# Reading the interface of a nanobody against an archaeal DUF5615 protein

The surface this nanobody covers runs across helix, strand and loop on a DUF5615 domain-containing protein from a Nitrososphaerota archaeon. It is a mixed patch, with exposed aromatic side chains lying among acidic ones.

Target: MVRDALIDEDIRGWFINDNRAHLEAYGATYTAGKNGDLPWLDSDDKIATFCKENNCDLFTSDKKSYTNYFDAKIQTIQITKYAFWRDGKRPIFMIRIIS

Starting nanobody: QVQLQESGGGLVQAGGSLRLSCAASGNISSRSTFGWYRQAPGKERELVAGITGNGRTYYADSVKGRFTISRDNAKNTVYLQMNSLKPEDTAVYYCAVYNPLWYTSPGRKEYWGQGTQVTVSS

Here is the predicted structure of the unmutated complex.
Amino acid sequence: MVRDALIDEDIRGWFINDNRAHLEAYGATYTAGKNGDLPWLDSDDKIATFCKENNCDLFTSDKKSYTNYFDAKIQTIQITKYAFWRDGKRPIFMIRIIS
Amino acid sequence: QVQLQESGGGLVQAGGSLRLSCAASGNISSRSTFGWYRQAPGKERELVAGITGNGRTYYADSVKGRFTISRDNAKNTVYLQMNSLKPEDTAVYYCAVYNPLWYTSPGRKEYWGQGTQVTVSS
Repeated sequence: MVRDALIDEDIRGWFINDNRAHLEAYGATYTAGKNGDLPWLDSDDKIATFCKENNCDLFTSDKKSYTNYFDAKIQTIQITKYAFWRDGKRPIFMIRIIS
Repeated sequence: QVQLQESGGGLVQAGGSLRLSCAASGNISSRSTFGWYRQAPGKERELVAGITGNGRTYYADSVKGRFTISRDNAKNTVYLQMNSLKPEDTAVYYCAVYNPLWYTSPGRKEYWGQGTQVTVSS
């Protein structure tokens, strides 16, 4: 089954600014949070639950916050590009649950 | 523009079942997502279940195992099958649809139905 991708609200800008190449292998791509495609995913625990239950990879700049919600085998991959904010730049991680 | 029409609510005894429907009309993207929310008297509206365009789901802990969200894309209709109903499930149930926000696409972000009452008696 083709996996889906979920983009954390904090890196929505990185996603919008033509970083789609990282997402070519995914069936669907969603942004989480009140201003995203899935506004009902508006907390870290809902996001973690959704990704755990739906074969969905999570893209985020905050690896530590989300790894605390995955009590399963996970793979974390740092993407070579950075998201840019007014306060600097942050690495982007893909978090995948390995079944 | 999108219009949502909920149906299937009513009065049911505890332990019973109801099936809510949410028929959507208008221009709906295949990537649009739906949510069922509920609001009991004196409480804030809460998410019950959500479903994506390709069928991925989320359930609130309070309904997991008892409620099932499903989607019929041919009919642009979303369902909430509610089994093993409890008095605490009594609420107005609302359907919502959300436009995708990929690449800052213009348009209204969300549409809401008028709600359908579900009353579960002891």

Nothing here is measured in a lab: every structure is a computer prediction, and so is every effect on binding. Numbering is sequential along each chain and follows no antibody scheme. Each design makes one replacement in the reference, the best binder so far, which is initially the starting nanobody.

## Arg56→Ile

With Arg56→Ile, the binder is predicted to be looser than the reference. In CDR2, Arg56 forms a salt bridge with the target's Asp4 and lies against its Phe50 and Asn54. Isoleucine keeps the packing but has no charge to offer Asp4. The pose also shifts, and the binder's Thr52 loses its hydrogen bond to the target's Tyr30. Arginine stays.

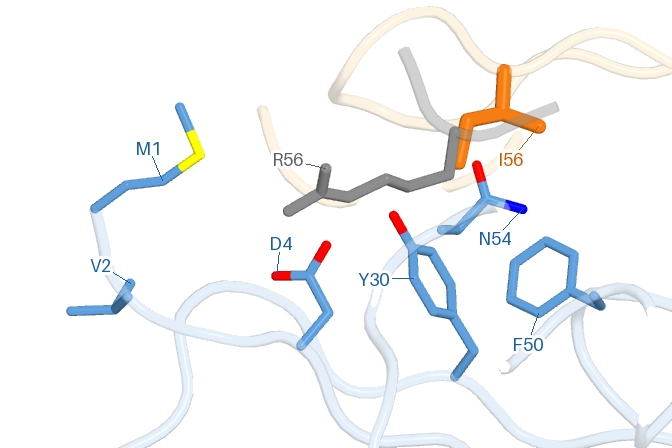
Arg56→Ile near the target's Asp4, Phe50 and Asn54, with the old side chain gray, the new one orange and target residues blue. In every panel, a dashed line is a polar contact in that particular model; only those that persist from model to model count as bonds in the text.

## Asn99→Ala

Under Asn99→Ala, predicted affinity goes down. Neither side chain makes a steady target contact from this CDR3 position, so direct contacts do not explain the loss. Asparagine may help shape the loop, and it is retained.

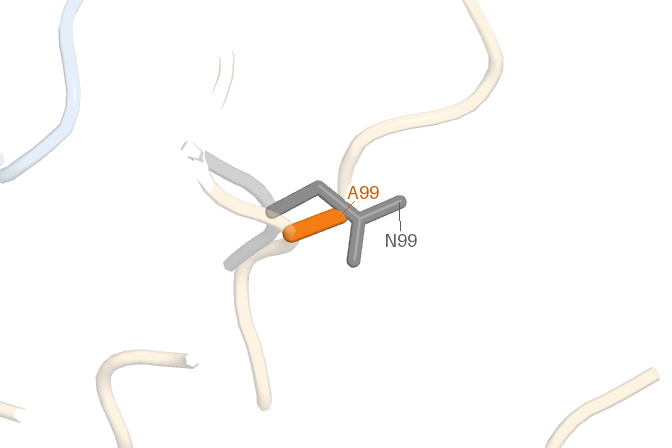
Asn99→Ala, with no target residue close enough to draw.

## Ile51→Val

The Ile51→Val variant shows essentially unchanged binding in the model. Both residues only graze the target's Trp40 from CDR2, so trimming a methyl group probably costs the interface little. The reference keeps isoleucine.

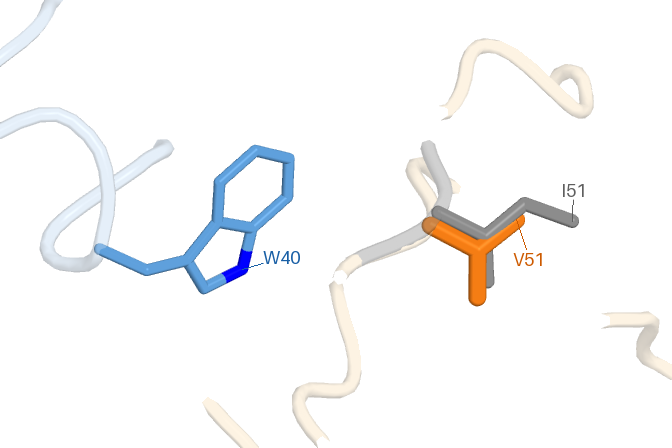
Ile51→Val beside the target's Trp40.

## Thr33→Asn

Swap in Thr33→Asn and the nanobody is predicted to be a stronger binder. At this CDR1 position, both residues hydrogen-bond to the backbone of the target's Asp37 and rest against its Leu38. The longer amide may fit that loop more comfortably, but the contacts give no clear reason for the gain. This design becomes the reference.

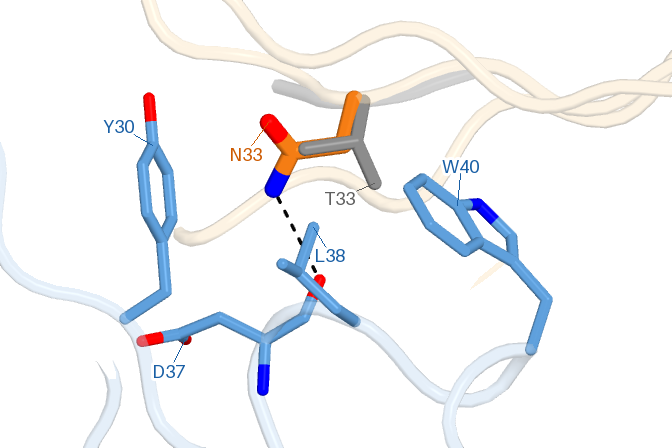
Thr33→Asn among the target's Tyr30, Asp37, Leu38 and Trp40.

## Trp102→Ser

Trp102→Ser leaves the binder on a par with the reference, as computed. In the current pose, this CDR3 tryptophan merely brushes the target's Asp37, and serine has no steady partner. The large ring appears to contribute little, though it remains in the reference.

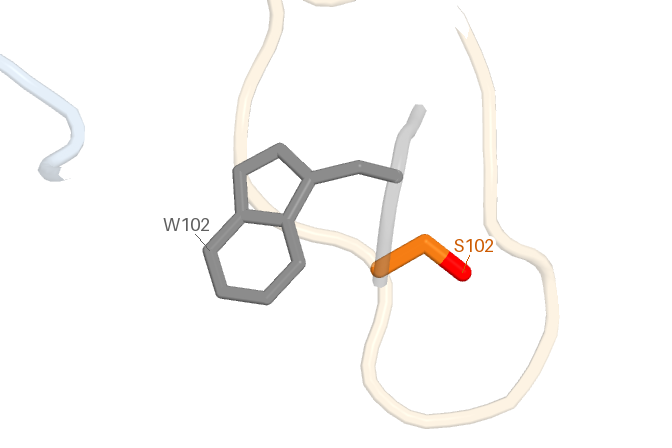
Trp102→Ser, with the old binder laid onto the new pose and no target residue close enough to draw.

## Asn54→Arg

Under Asn54→Arg, modelled affinity rises. The binder's Asn54, in CDR2, hydrogen-bonds to the target's Asp4 and Tyr30. Arginine instead forms a salt bridge with Asp4, reaches the backbone of Val2 with a hydrogen bond, and lies along Gly27 and Ala28. Its length and positive charge seem well matched to this acidic spot, and it is carried forward.

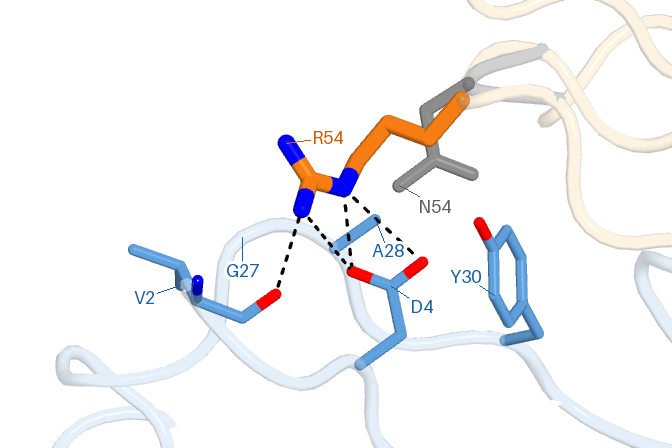
Asn54→Arg near the target's Val2, Asp4, Gly27, Ala28 and Tyr30.

## Tyr98→Phe

The Tyr98→Phe variant is predicted to bind about as well as the reference. Either ring sits against the target's Pro39 and Trp40 from CDR3, which suggests that the hydroxyl is dispensable. Tyrosine stays.

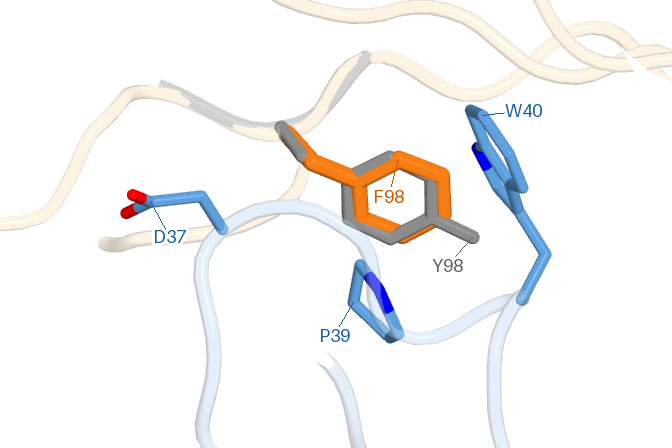
Tyr98→Phe beside the target's Pro39 and Trp40.

## Arg54→Leu

Put in Arg54→Leu and the model gives a much weaker binder. Leucine gives up the salt bridge to the target's Asp4 and the hydrogen bond to Val2, and only skims Ala28 and Tyr30. The binder's nearby Arg56 also loses its own bond to Val2. A nonpolar side chain probably leaves this polar corner poorly satisfied, and Arg54 is kept.

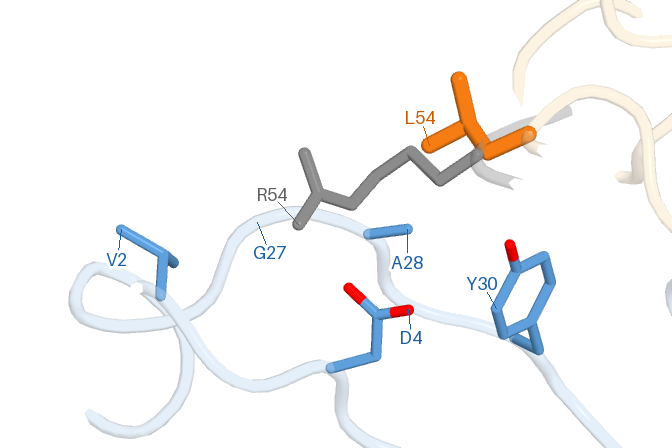
Arg54→Leu near the target's Val2, Asp4, Ala28 and Tyr30.

## Gly53→Ser

With Gly53→Ser, the binder is expected to be tighter than the reference. Glycine makes no steady target contact here in CDR2, whereas serine hydrogen-bonds to the target's Tyr30. The backbone of the binder's Arg54 gains a bond to Tyr30 too. Serine may both supply a polar partner and steady the turn, and it joins the reference.

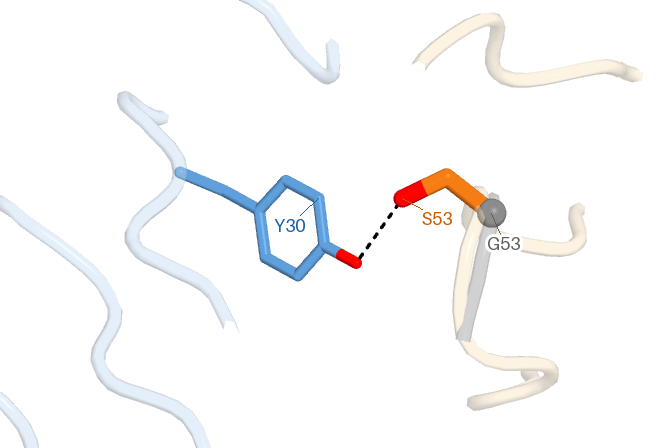
Gly53→Ser beside the target's Tyr30.

## Asn33→Ser

Under Asn33→Ser, computed affinity falls. By now Asn33 rests against the target's Tyr30 as well as Leu38. Serine keeps the bond to the Asp37 backbone but trades that packing for contact with Trp40, including a hydrogen bond. Meanwhile the binder's Ser53 loses its bond to Tyr30, and Arg54 its bond to Val2. The shorter side chain may support CDR2 less well, so the reference stands.

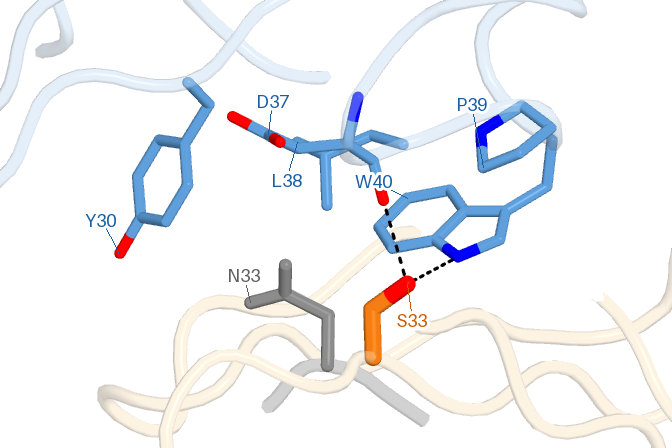
Asn33→Ser among the target's Tyr30, Asp37, Leu38 and Trp40.

## Tyr103→Asp

The Tyr103→Asp variant shows much the same predicted binding. This CDR3 tyrosine makes only glancing contact with the target's Arg20, and aspartate forms no steady contact, so the possible charge pair never materializes. Tyrosine is retained.

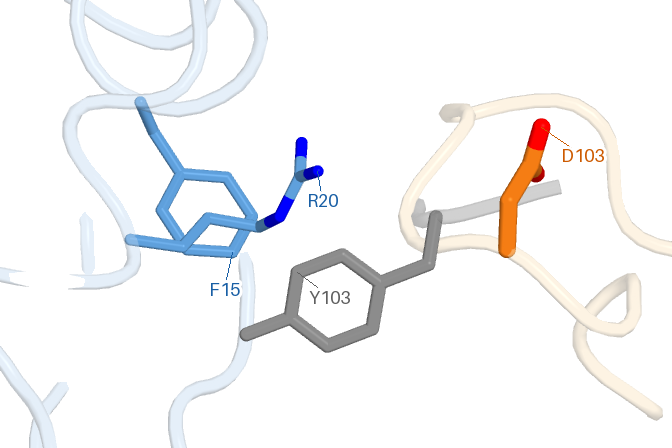
Tyr103→Asp near the target's Phe15 and Arg20.

## Asn33→Ala

Swap in Asn33→Ala and the binder is predicted to weaken. Alanine loses the hydrogen bond to the target's Asp37 backbone and the packing on Tyr30 and Leu38. The binder's Arg31 picks up a salt bridge to Asp37, apparently without making up the difference. Taken with serine, this suggests that reach matters here as well as polarity. Asparagine stays.

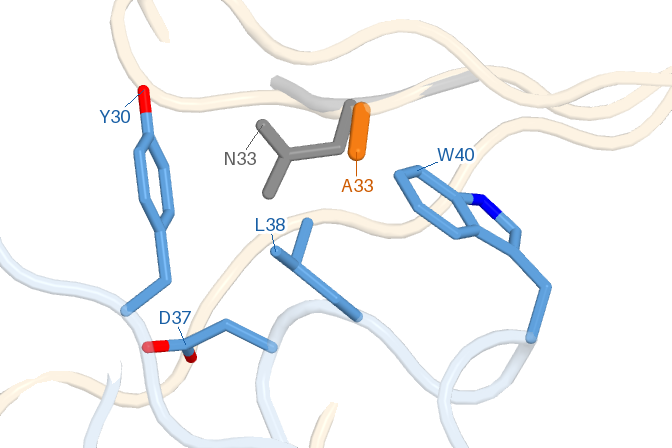
Asn33→Ala near the target's Tyr30, Asp37, Leu38 and Trp40.

## Arg56→Val

Arg56→Val gives a looser binder than the reference in the model. Like isoleucine, valine still meets the target's Phe50 and Asn54, but the salt bridge to Asp4 goes, as does the bond to the Val2 backbone. The pose moves, and the binder's Phe34 and Thr52 lose contacts with the target's Trp40. The replacement is dropped.

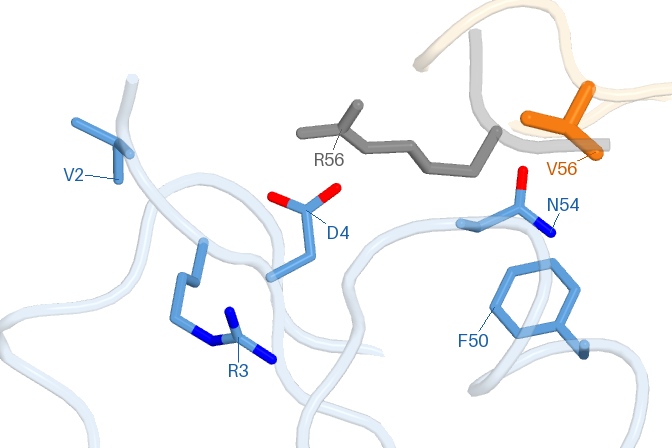
Arg56→Val near the target's Val2, Asp4, Phe50 and Asn54.

## Arg56→Trp

Under Arg56→Trp, expected affinity drops. Tryptophan covers the target's Asp4, Phe50, Asn54 and Asn55 and even hydrogen-bonds to Asp4, but it lacks arginine's salt bridge and its bond to Val2. Bulk and a neutral donor appear to be no substitute for the charged group, so arginine remains.

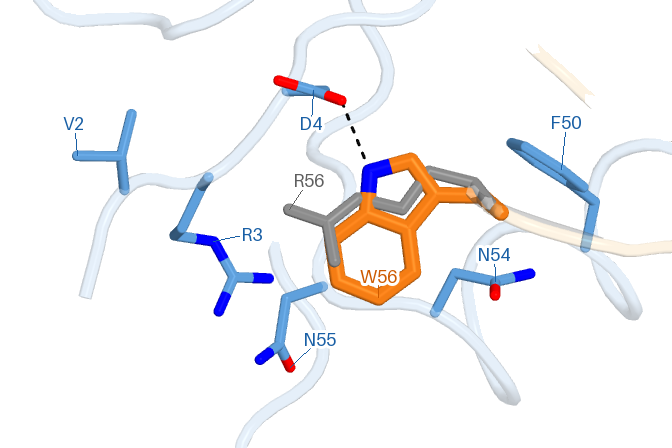
Arg56→Trp near the target's Val2, Asp4, Phe50, Asn54 and Asn55.

## Tyr58→Arg

The Tyr58→Arg variant shows far poorer predicted binding. From CDR2, Tyr58 nestles against the target's Trp40, Leu41, Lys46, Thr49 and Phe50. Arginine holds none of these steadily, and the pose shifts. A flat ring probably suits this largely nonpolar surface much better than a flexible cation, which Lys46 may also repel. Tyrosine is kept.

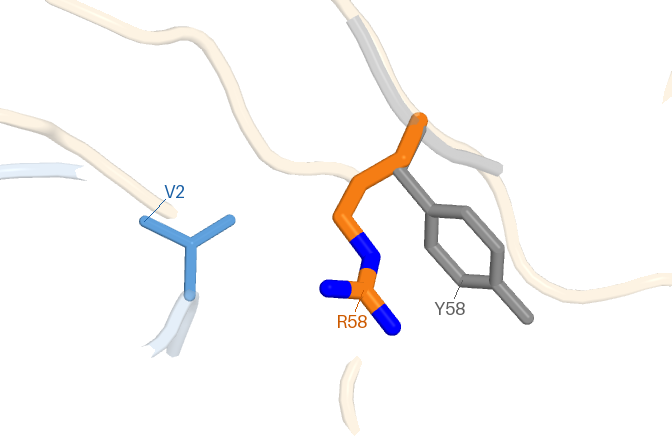
Tyr58→Arg with the target's Val2 drawn, the old binder laid onto the new pose.

## Arg108→Lys

Put in Arg108→Lys and the nanobody is predicted to bind much like the reference. In CDR3, Arg108 hydrogen-bonds to the backbone of the target's Gly36. Lysine has no steady contact, while the binder's Leu101 settles against Gly36. The bond seems either minor or readily compensated, and the reference is unchanged.

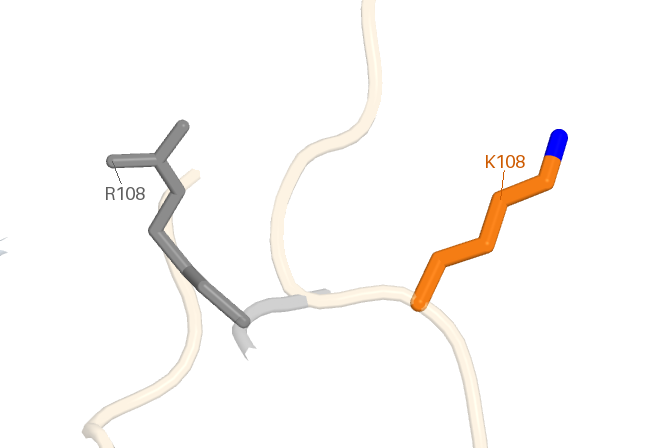
Arg108→Lys, with the old binder laid onto the new pose and no target residue close enough to draw.

## Arg54→Asn

With Arg54→Asn, the modelled binder is looser than the reference. The original residue returns, now beside Ser53, and again hydrogen-bonds to the target's Asp4 and Tyr30. It lacks the salt bridge and the reach to Val2, which supports the earlier inference about charge and length. Arginine stays.

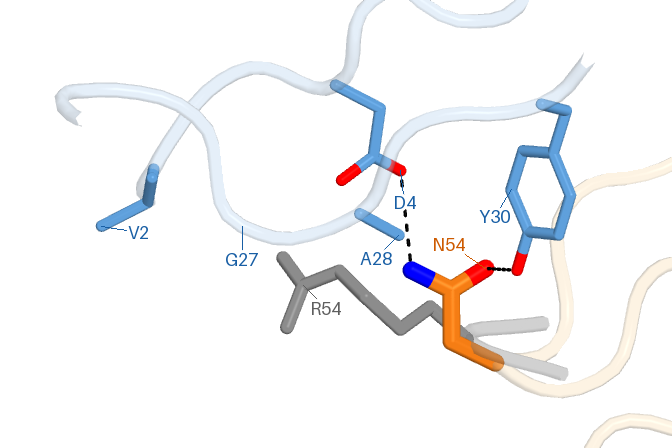
Arg54→Asn near the target's Val2, Asp4, Gly27, Ala28 and Tyr30.

## What this surface asks of a binder

The best design carries Thr33→Asn + Gly53→Ser + Asn54→Arg. It is predicted to bind far better than the starting nanobody, with a confidently modelled interface.

Final nanobody: QVQLQESGGGLVQAGGSLRLSCAASGNISSRSNFGWYRQAPGKERELVAGITSRGRTYYADSVKGRFTISRDNAKNTVYLQMNSLKPEDTAVYYCAVYNPLWYTSPGRKEYWGQGTQVTVSS

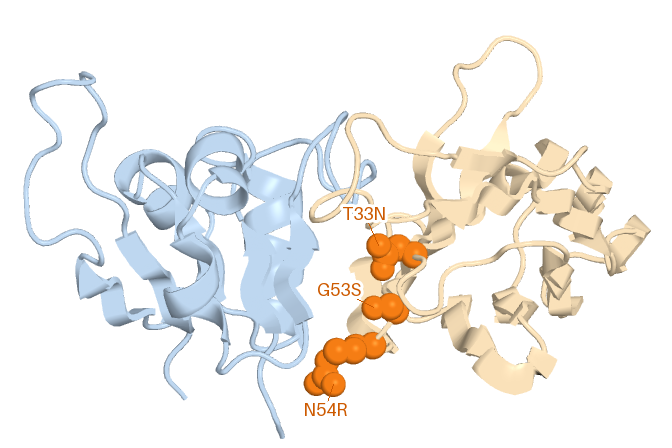
The whole final complex, with the target pale blue, the binder pale orange and the side chains that differ from the start as orange spheres.

The predictions favor an interface carried mainly by CDR2. They favor arginine at binder positions 54 and 56, both pairing with the target's Asp4 and reaching the Val2 backbone. They also favor serine at 53, bonding to the target's Tyr30, and tyrosine at 58, filling the surface around its Trp40 and Phe50. In CDR1, asparagine is the preferred residue at 33, where it bonds to the target's Asp37 backbone and packs against Tyr30 and Leu38.

Binder positions 51, 102, 103 and 108 tolerate the replacements tried, and either tyrosine or phenylalanine serves at 98. The predictions argue against neutral side chains at 54 or 56, small ones at 33, and exchanging the ring at 58 for arginine. They also disfavor alanine at 99, even though that position has no steady hold on the target.